# Fitting a minibinder around a loop tyrosine

A tyrosine in one loop of the target meets side chains from three helices of a 72-residue minibinder. The target is a YdhG-like domain-containing protein from unclassified Candidatus Saccharibacteria, and the sequence shown may be one domain of it.

Target sequence: MHPLRPKVENIDEYLKLFPSDTQEKLEQIRTLIKESAPDTTETISYAIPCYKLGKKPVIYFAGYEKHVGIYPLPHNIDEAFEKELSSYVAGKGTLKFMLDQPLPIALIKKVILHKYAEAARNT

Starting binder: QEEEIENLEPEELLAILLDAKMQEDPSKESIAFLAKIAKNPKKIKKLAEVTGMDPKEIKKEIKEILKRVLYQ

Modelled complex:
């Protein structure tokens, strides 16, 4: 539990808050976003990494003690995509990826592309 | 319902906020949870702590999200 988070101004500072193996997982997510949504900009919002298309947030992610989270859940997805995500859905709106497991790279990229398309449609 | 939000961890509170904020048409369940968080000072305080925001600013933002989705 982290009741207070230090304020950071950018994702490089945010990553330094974590042990190196957690940093690696967060960096993998960051890299996937840069590759999949290259005209987005990175920032910190609500004390966590956020990528925006213009002023529109696209995706948030964060590190925790035993997992990383991606926010929010994608919506308006087909049944096959829902099934792929189902074991990673936690609580009311988190995609949760445990740190002791490799990240499902293809699935996370699919999430990023979906969210990027949603943001581009509404921009 | 009050007992359900009482057990929510700070990450879940943030997830609920972000989900409602980013959807054009959030579900009735998401709206209901967000409304309950807005009326719970302990949850507002927790959300303010994890986001580094002033509790009044968090509450104001939640109310603006609720206003947007209820009057669409």
């Amino acid at each position: 539990m982290h009741p207070l988070r230090p304020k950071v101004e950018n994702i490089d500072e945010y990553l330094k808050l974590f042990p190196s193996d957690t940093q690696e997982k967060l960096e993998q997510i960051r890299t996937l976003i840069k590759e999949s949504a290259p005209d987005t900009t990175e920032t910190i919002s609500y004390a966590i990494p956020c990528y925006k298309l213009g002023k529109k947030p696209v995706i948030y992610f964060a590190g925790y003690e035993k997992h990383v989270g991606i926010y929010p859940l994608p919506h308006n997805i087909d049944e096959a995509f829902e099934k792929e995500l189902s074991s990673y859905v936690a609580g009311k709106g988190t995609l949760k990826f445990m740190l002791d497991q490799p990240l499902p790279i293809a699935l996370i990229k699919k999430v990023i592309l979906h969210k990027y398309a949603e943001a581009a449609r509404n921009t | 319902q009050e007992e359900e939000i009482e057990n929510l961890e700070p990450e879940e509170l943030l997830a609920i906020l972000l989900d409602a904020k980013m959807q054009e048409d959030p579900s009735k369940e998401s709206i209901a949870f967000l409304a309950k968080i807005a009326k719970n000072p302990k949850k507002i305080k927790k959300l303010a702590e994890v986001t580094g925001m002033d509790p009044k600013e968090i509450k104001k933002e939640i109310k603006e999200i609720l206003k947007r989705v209820l009057y669409q």

That tyrosine is the target's Y46. The binder's first helix runs past it, crosses strands bearing target residues Y60 and Y71, and meets the target loop containing K92. Every structure and binding effect described here is a computational prediction, with nothing measured. Each variant makes one edit to the incumbent, meaning the best design so far.

## Around the target's Y46

The first edit is L17→G, in binder helix 1, where the leucine rests against the target's Y46. This variant is expected to bind less tightly than the incumbent, so leucine stays. Glycine keeps no steady contact, although binder K21 gains a hydrogen bond to Y46. The likely costs are lost nonpolar surface and a more flexible helix.

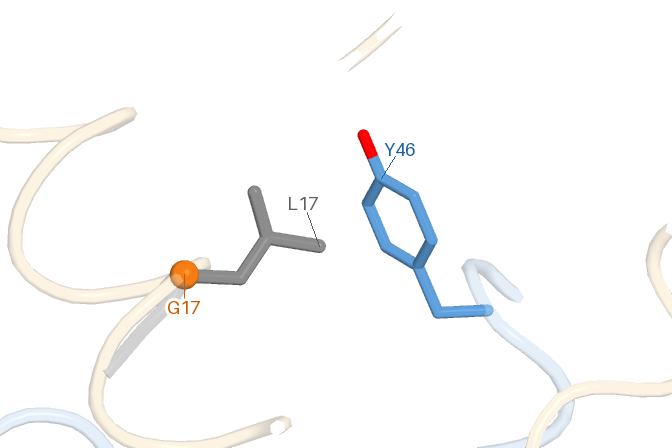
L17→G beside target Y46, with the old side chain in gray, the new residue in orange and the target in blue. Throughout, dashed lines are the polar contacts of just the one model drawn; only those that persist from model to model count as bonds in the text.

One turn along the helix, K21→H replaces a lysine that also lies against Y46. Predicted affinity is about maintained, and the incumbent stands. Histidine packs against the tyrosine and hydrogen-bonds to it, but binder L14 and T51 lose their contacts with that residue. The gain and the losses may cancel.

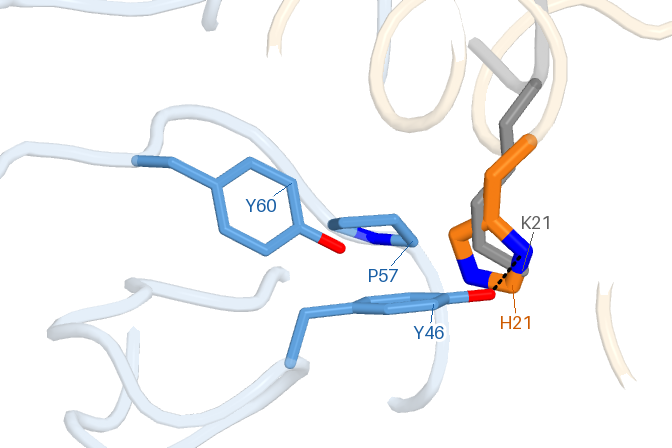
K21→H with target Y46, P57 and Y60.

In helix 3, E49→A shortens a glutamate that only grazes the target's R5. Computed affinity roughly matches the incumbent's, and the edit is set aside. Alanine just brushes the target's L4, which suggests that neither side chain contributes much from this peripheral position.

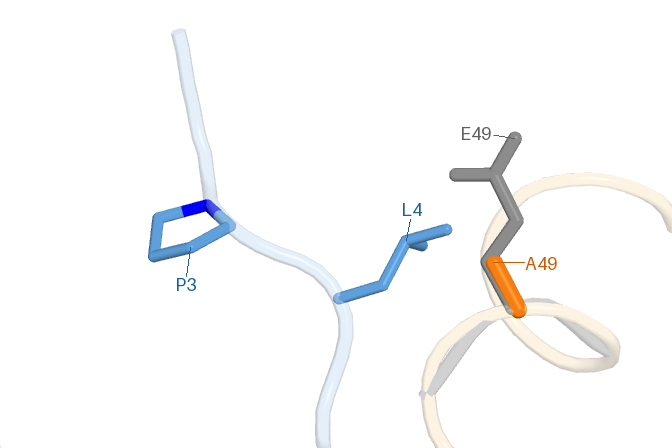
E49→A with target P3 and L4.

Back in helix 1, L14→A trims another leucine that leans on Y46. Relative to the incumbent, predicted binding deteriorates sharply, and L14 is retained. The variant cannot be placed on the target with confidence, so there are no new contacts to read. A methyl group may be too small to cover the tyrosine or to support the neighboring binder side chains.

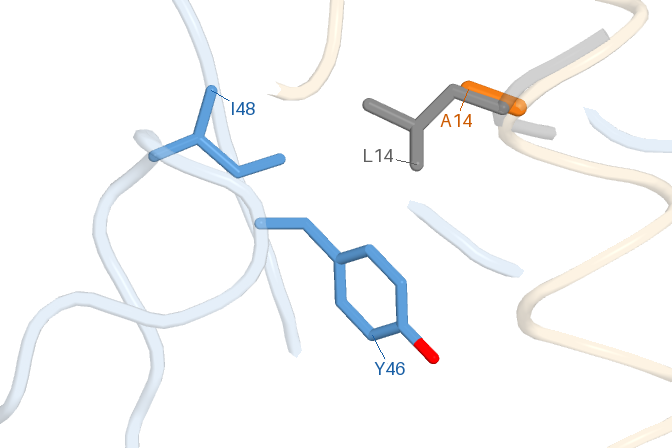
L14→A with target Y46 and I48.

E61→N alters a helix 4 glutamate that both packs against Y46 and hydrogen-bonds to it. The modelled effect on binding is a reduction, so glutamate remains. Asparagine makes only glancing contact with the tyrosine. It can form hydrogen bonds too, but it is shorter and uncharged, and probably cannot reach this partner as well.

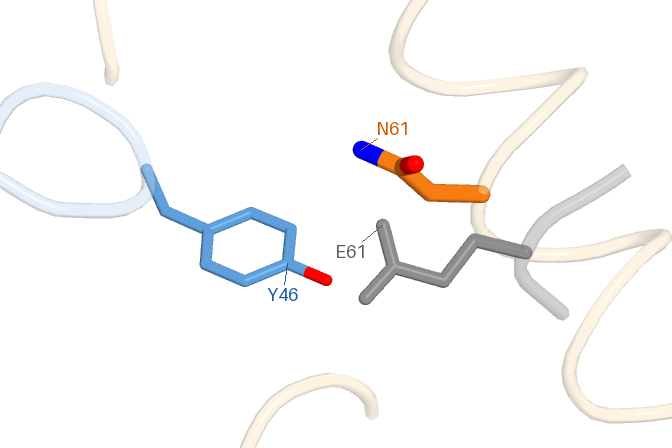
E61→N with target Y46.

## The aromatic patch and the target's N-terminal edge

Binder L18, in helix 1, sits among the target's Y46, Y60 and Y71, and L18→N puts an amide there. The complex is predicted to be far weaker than the incumbent's, and the edit is dropped. No reliable bound arrangement emerges. A plausible reason is that burying an amide among these rings strips away its water without supplying suitable hydrogen-bond partners.

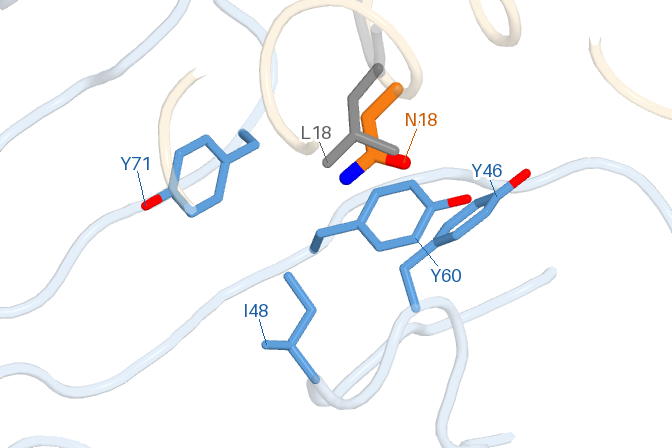
L18→N with target Y46, I48, Y60 and Y71.

V50→S changes a helix 3 valine that lightly touches the target's H2, R5, Y46 and A47. The variant is expected to bind about as well as the incumbent, which stays in place. Serine retains only a faint contact with R5. Valine's light contacts apparently add little.

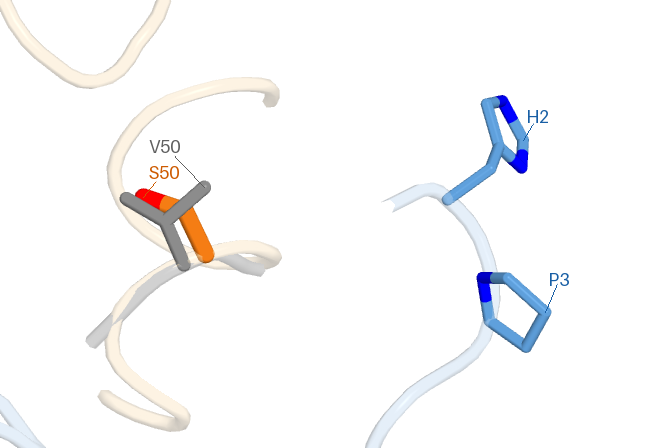
V50→S with target H2 and P3.

V50→W replaces the same loosely engaged valine with the largest aromatic side chain. Computed affinity is essentially maintained, so valine is kept. Tryptophan settles against the target's H2, L4 and Y64, yet the added contact brings no clear benefit. Together with the serine variant, this suggests a tolerant position where touching more of the target counts for little.

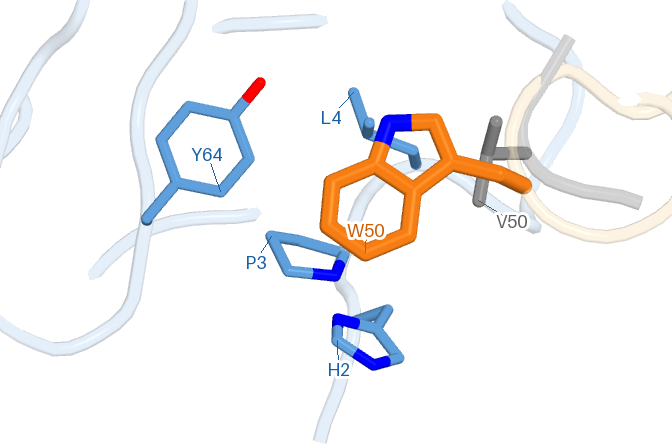
V50→W with target H2, P3, L4 and Y64.

L18→I swaps the leucine among Y46, Y60 and Y71 for its isomer. Predicted affinity increases, and this variant becomes the incumbent. Isoleucine keeps all three tyrosines and also reaches the target's P72. Elsewhere, binder L8 now meets target K92, and binder E11 hydrogen-bonds to target T94. Unlike asparagine, isoleucine preserves the nonpolar character of the position, and branching nearer the backbone may fit the patch more closely.

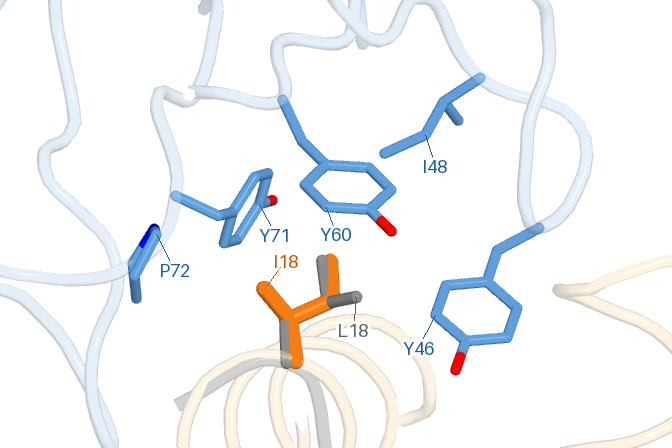
L18→I with target Y46, I48, Y60, Y71 and P72.

With I18 in place, K21→H again replaces the lysine lying against Y46. Relative to the new incumbent, modelled binding deteriorates, so lysine stays. Histidine packs against and hydrogen-bonds to Y46 as before, and binder D19 gains contact with target P72. However, binder L14 leaves Y46, and the L8 and E11 contacts that arrived with I18 disappear. The same edit may cost more here because this incumbent has more to lose.

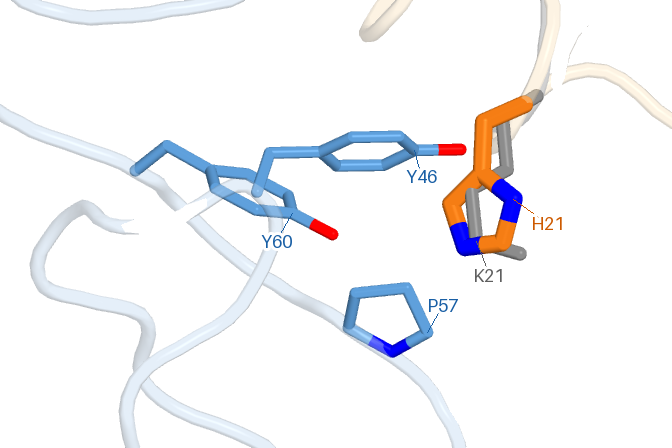
K21→H with target Y46, P57 and Y60.

G52→Q adds a side chain in the loop after helix 3, where the incumbent's glycine only skims the target's K7 and A47. The predicted effect on binding is an improvement, and Q52 is carried forward with I18. Glutamine packs against both residues and hydrogen-bonds to the backbone of target R5. Its length and amide tip seem to turn a loose approach into an additional anchor.

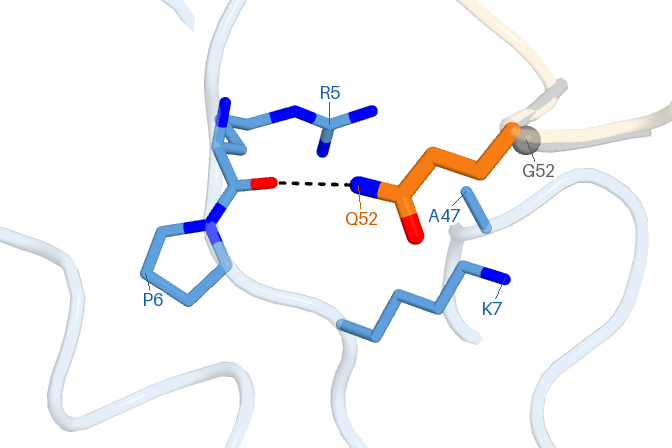
G52→Q with target R5, P6, K7 and A47.

## Along helix 1 and across the target's strands

I18→H introduces an imidazole ring where isoleucine contacts the target's Y46, Y60, Y71 and P72. This complex is predicted to hold together far less tightly than the incumbent's, and isoleucine remains. The binder's placement is too uncertain to assign contacts. Histidine is aromatic, but also flat and polar. Read alongside asparagine, it suggests that the patch prefers a branched hydrocarbon.

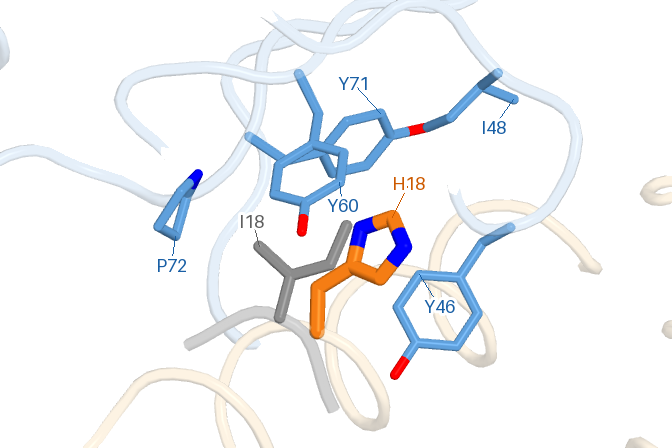
I18→H with target Y46, I48, Y60, Y71 and P72.

Next door, L17→M exchanges the leucine on Y46 for a more flexible side chain of similar size. The variant is expected to bind about as well as the incumbent and is not adopted. Methionine rests on the same tyrosine. Given the glycine result, position 17 seems to need nonpolar bulk without demanding one exact shape.

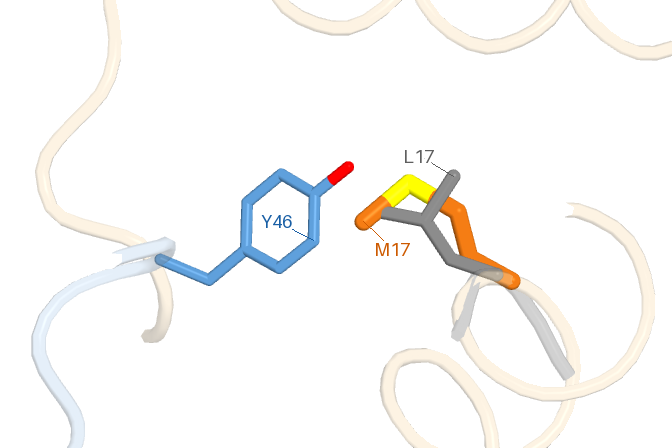
L17→M with target Y46.

At the end of helix 1, M22→V shortens a methionine that contacts the target's P57, V58, Y60 and P72. Computed affinity increases, and V22 joins I18 and Q52 in the incumbent. Valine keeps the same partners while other binder residues gain new ones: E12 meets target K92, K21 meets target P57, and Q23 hydrogen-bonds to the backbone of target L73. The compact side chain may let the helix seat more closely.

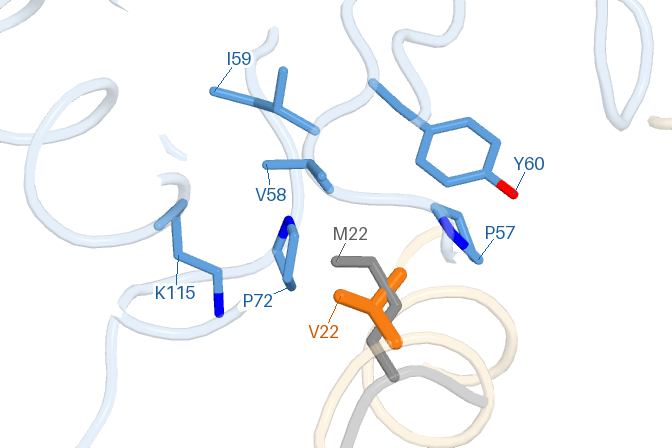
M22→V with target P57, V58, I59, Y60, P72 and K115.

## The flanks near the target's Y64 and H75

In helix 3, T51→Y enlarges a threonine that sits against Y46. Predicted affinity decreases relative to the incumbent, so threonine is kept. The new tyrosine trades Y46 for packing against target I48 and a hydrogen bond to target Y64. Binder Q23 gains a hydrogen bond to target H75 but loses one to target K115, while binder E11 and V22 lose their links to target T94 and Y60, respectively. Accommodating the ring probably shifts the binder at the expense of existing contacts.

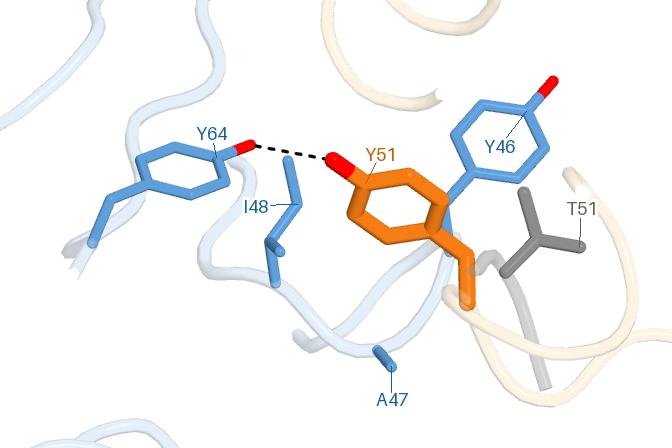
T51→Y with target Y46, A47, I48 and Y64.

D19→T replaces a helix 1 aspartate that hydrogen-bonds to the target's H75. Modelled binding persists about unchanged, and the incumbent keeps aspartate. Threonine gives up that bond and only grazes target P72 and K92. The hydrogen bonds from binder E11 to T94 and binder Q23 to K115 also vanish, as does the salt bridge from binder E29 to K92. The contacts do not explain why these losses cost so little.

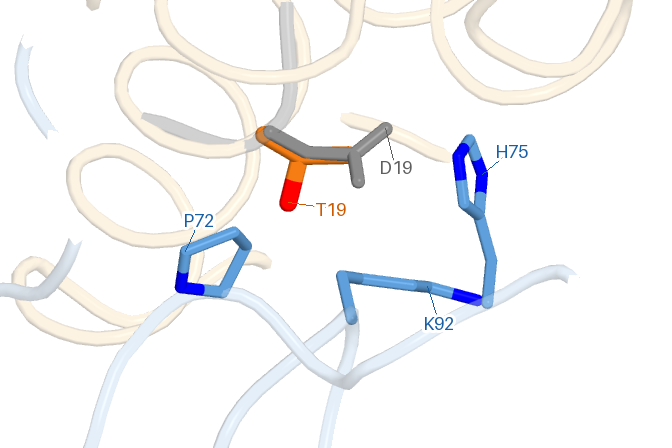
D19→T with target P72, H75 and K92.

## The whole interface

The best design carries L18→I, G52→Q and M22→V. It is predicted to bind far better than the starting design, and its interface is modelled with confidence.

Final binder: QEEEIENLEPEELLAILIDAKVQEDPSKESIAFLAKIAKNPKKIKKLAEVTQMDPKEIKKEIKEILKRVLYQ

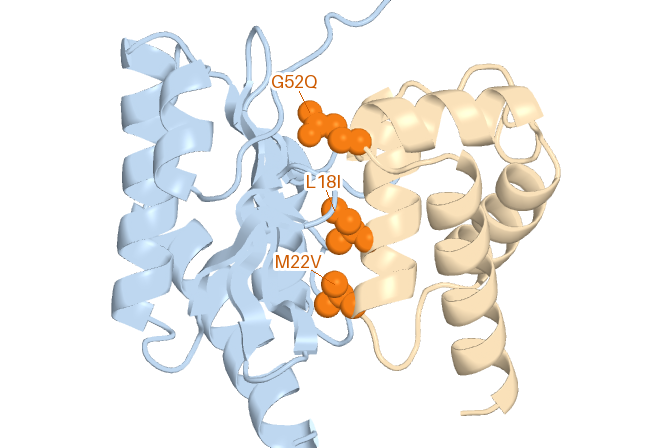
The final complex, with the target in pale blue, the binder in pale orange and the side chains that differ from the start as orange spheres.

The predictions favor a binder that surrounds the target's Y46 and lays aliphatic side chains against Y60, Y71 and P72. On the binder, that means leucine at 14, leucine or methionine at 17, isoleucine at 18 and a compact valine at 22. Around this core they favor polar side chains with enough reach: glutamate at 61 for Y46, and glutamine at 52 for the backbone of target R5. Lysine at 21 and threonine at 51 complete the packing around Y46.

Binder positions 19, 49 and 50 tolerate the edits tried, without a predicted gain. The predictions argue most strongly against shrinking position 14 to alanine or placing polar asparagine or histidine at 18. They also disfavor glycine at 17, asparagine at 61, tyrosine at 51 and, once I18 is present, histidine at 21. Those last two edits each add a hydrogen bond while displacing other contacts, so an added bond is best judged by what happens across the whole interface.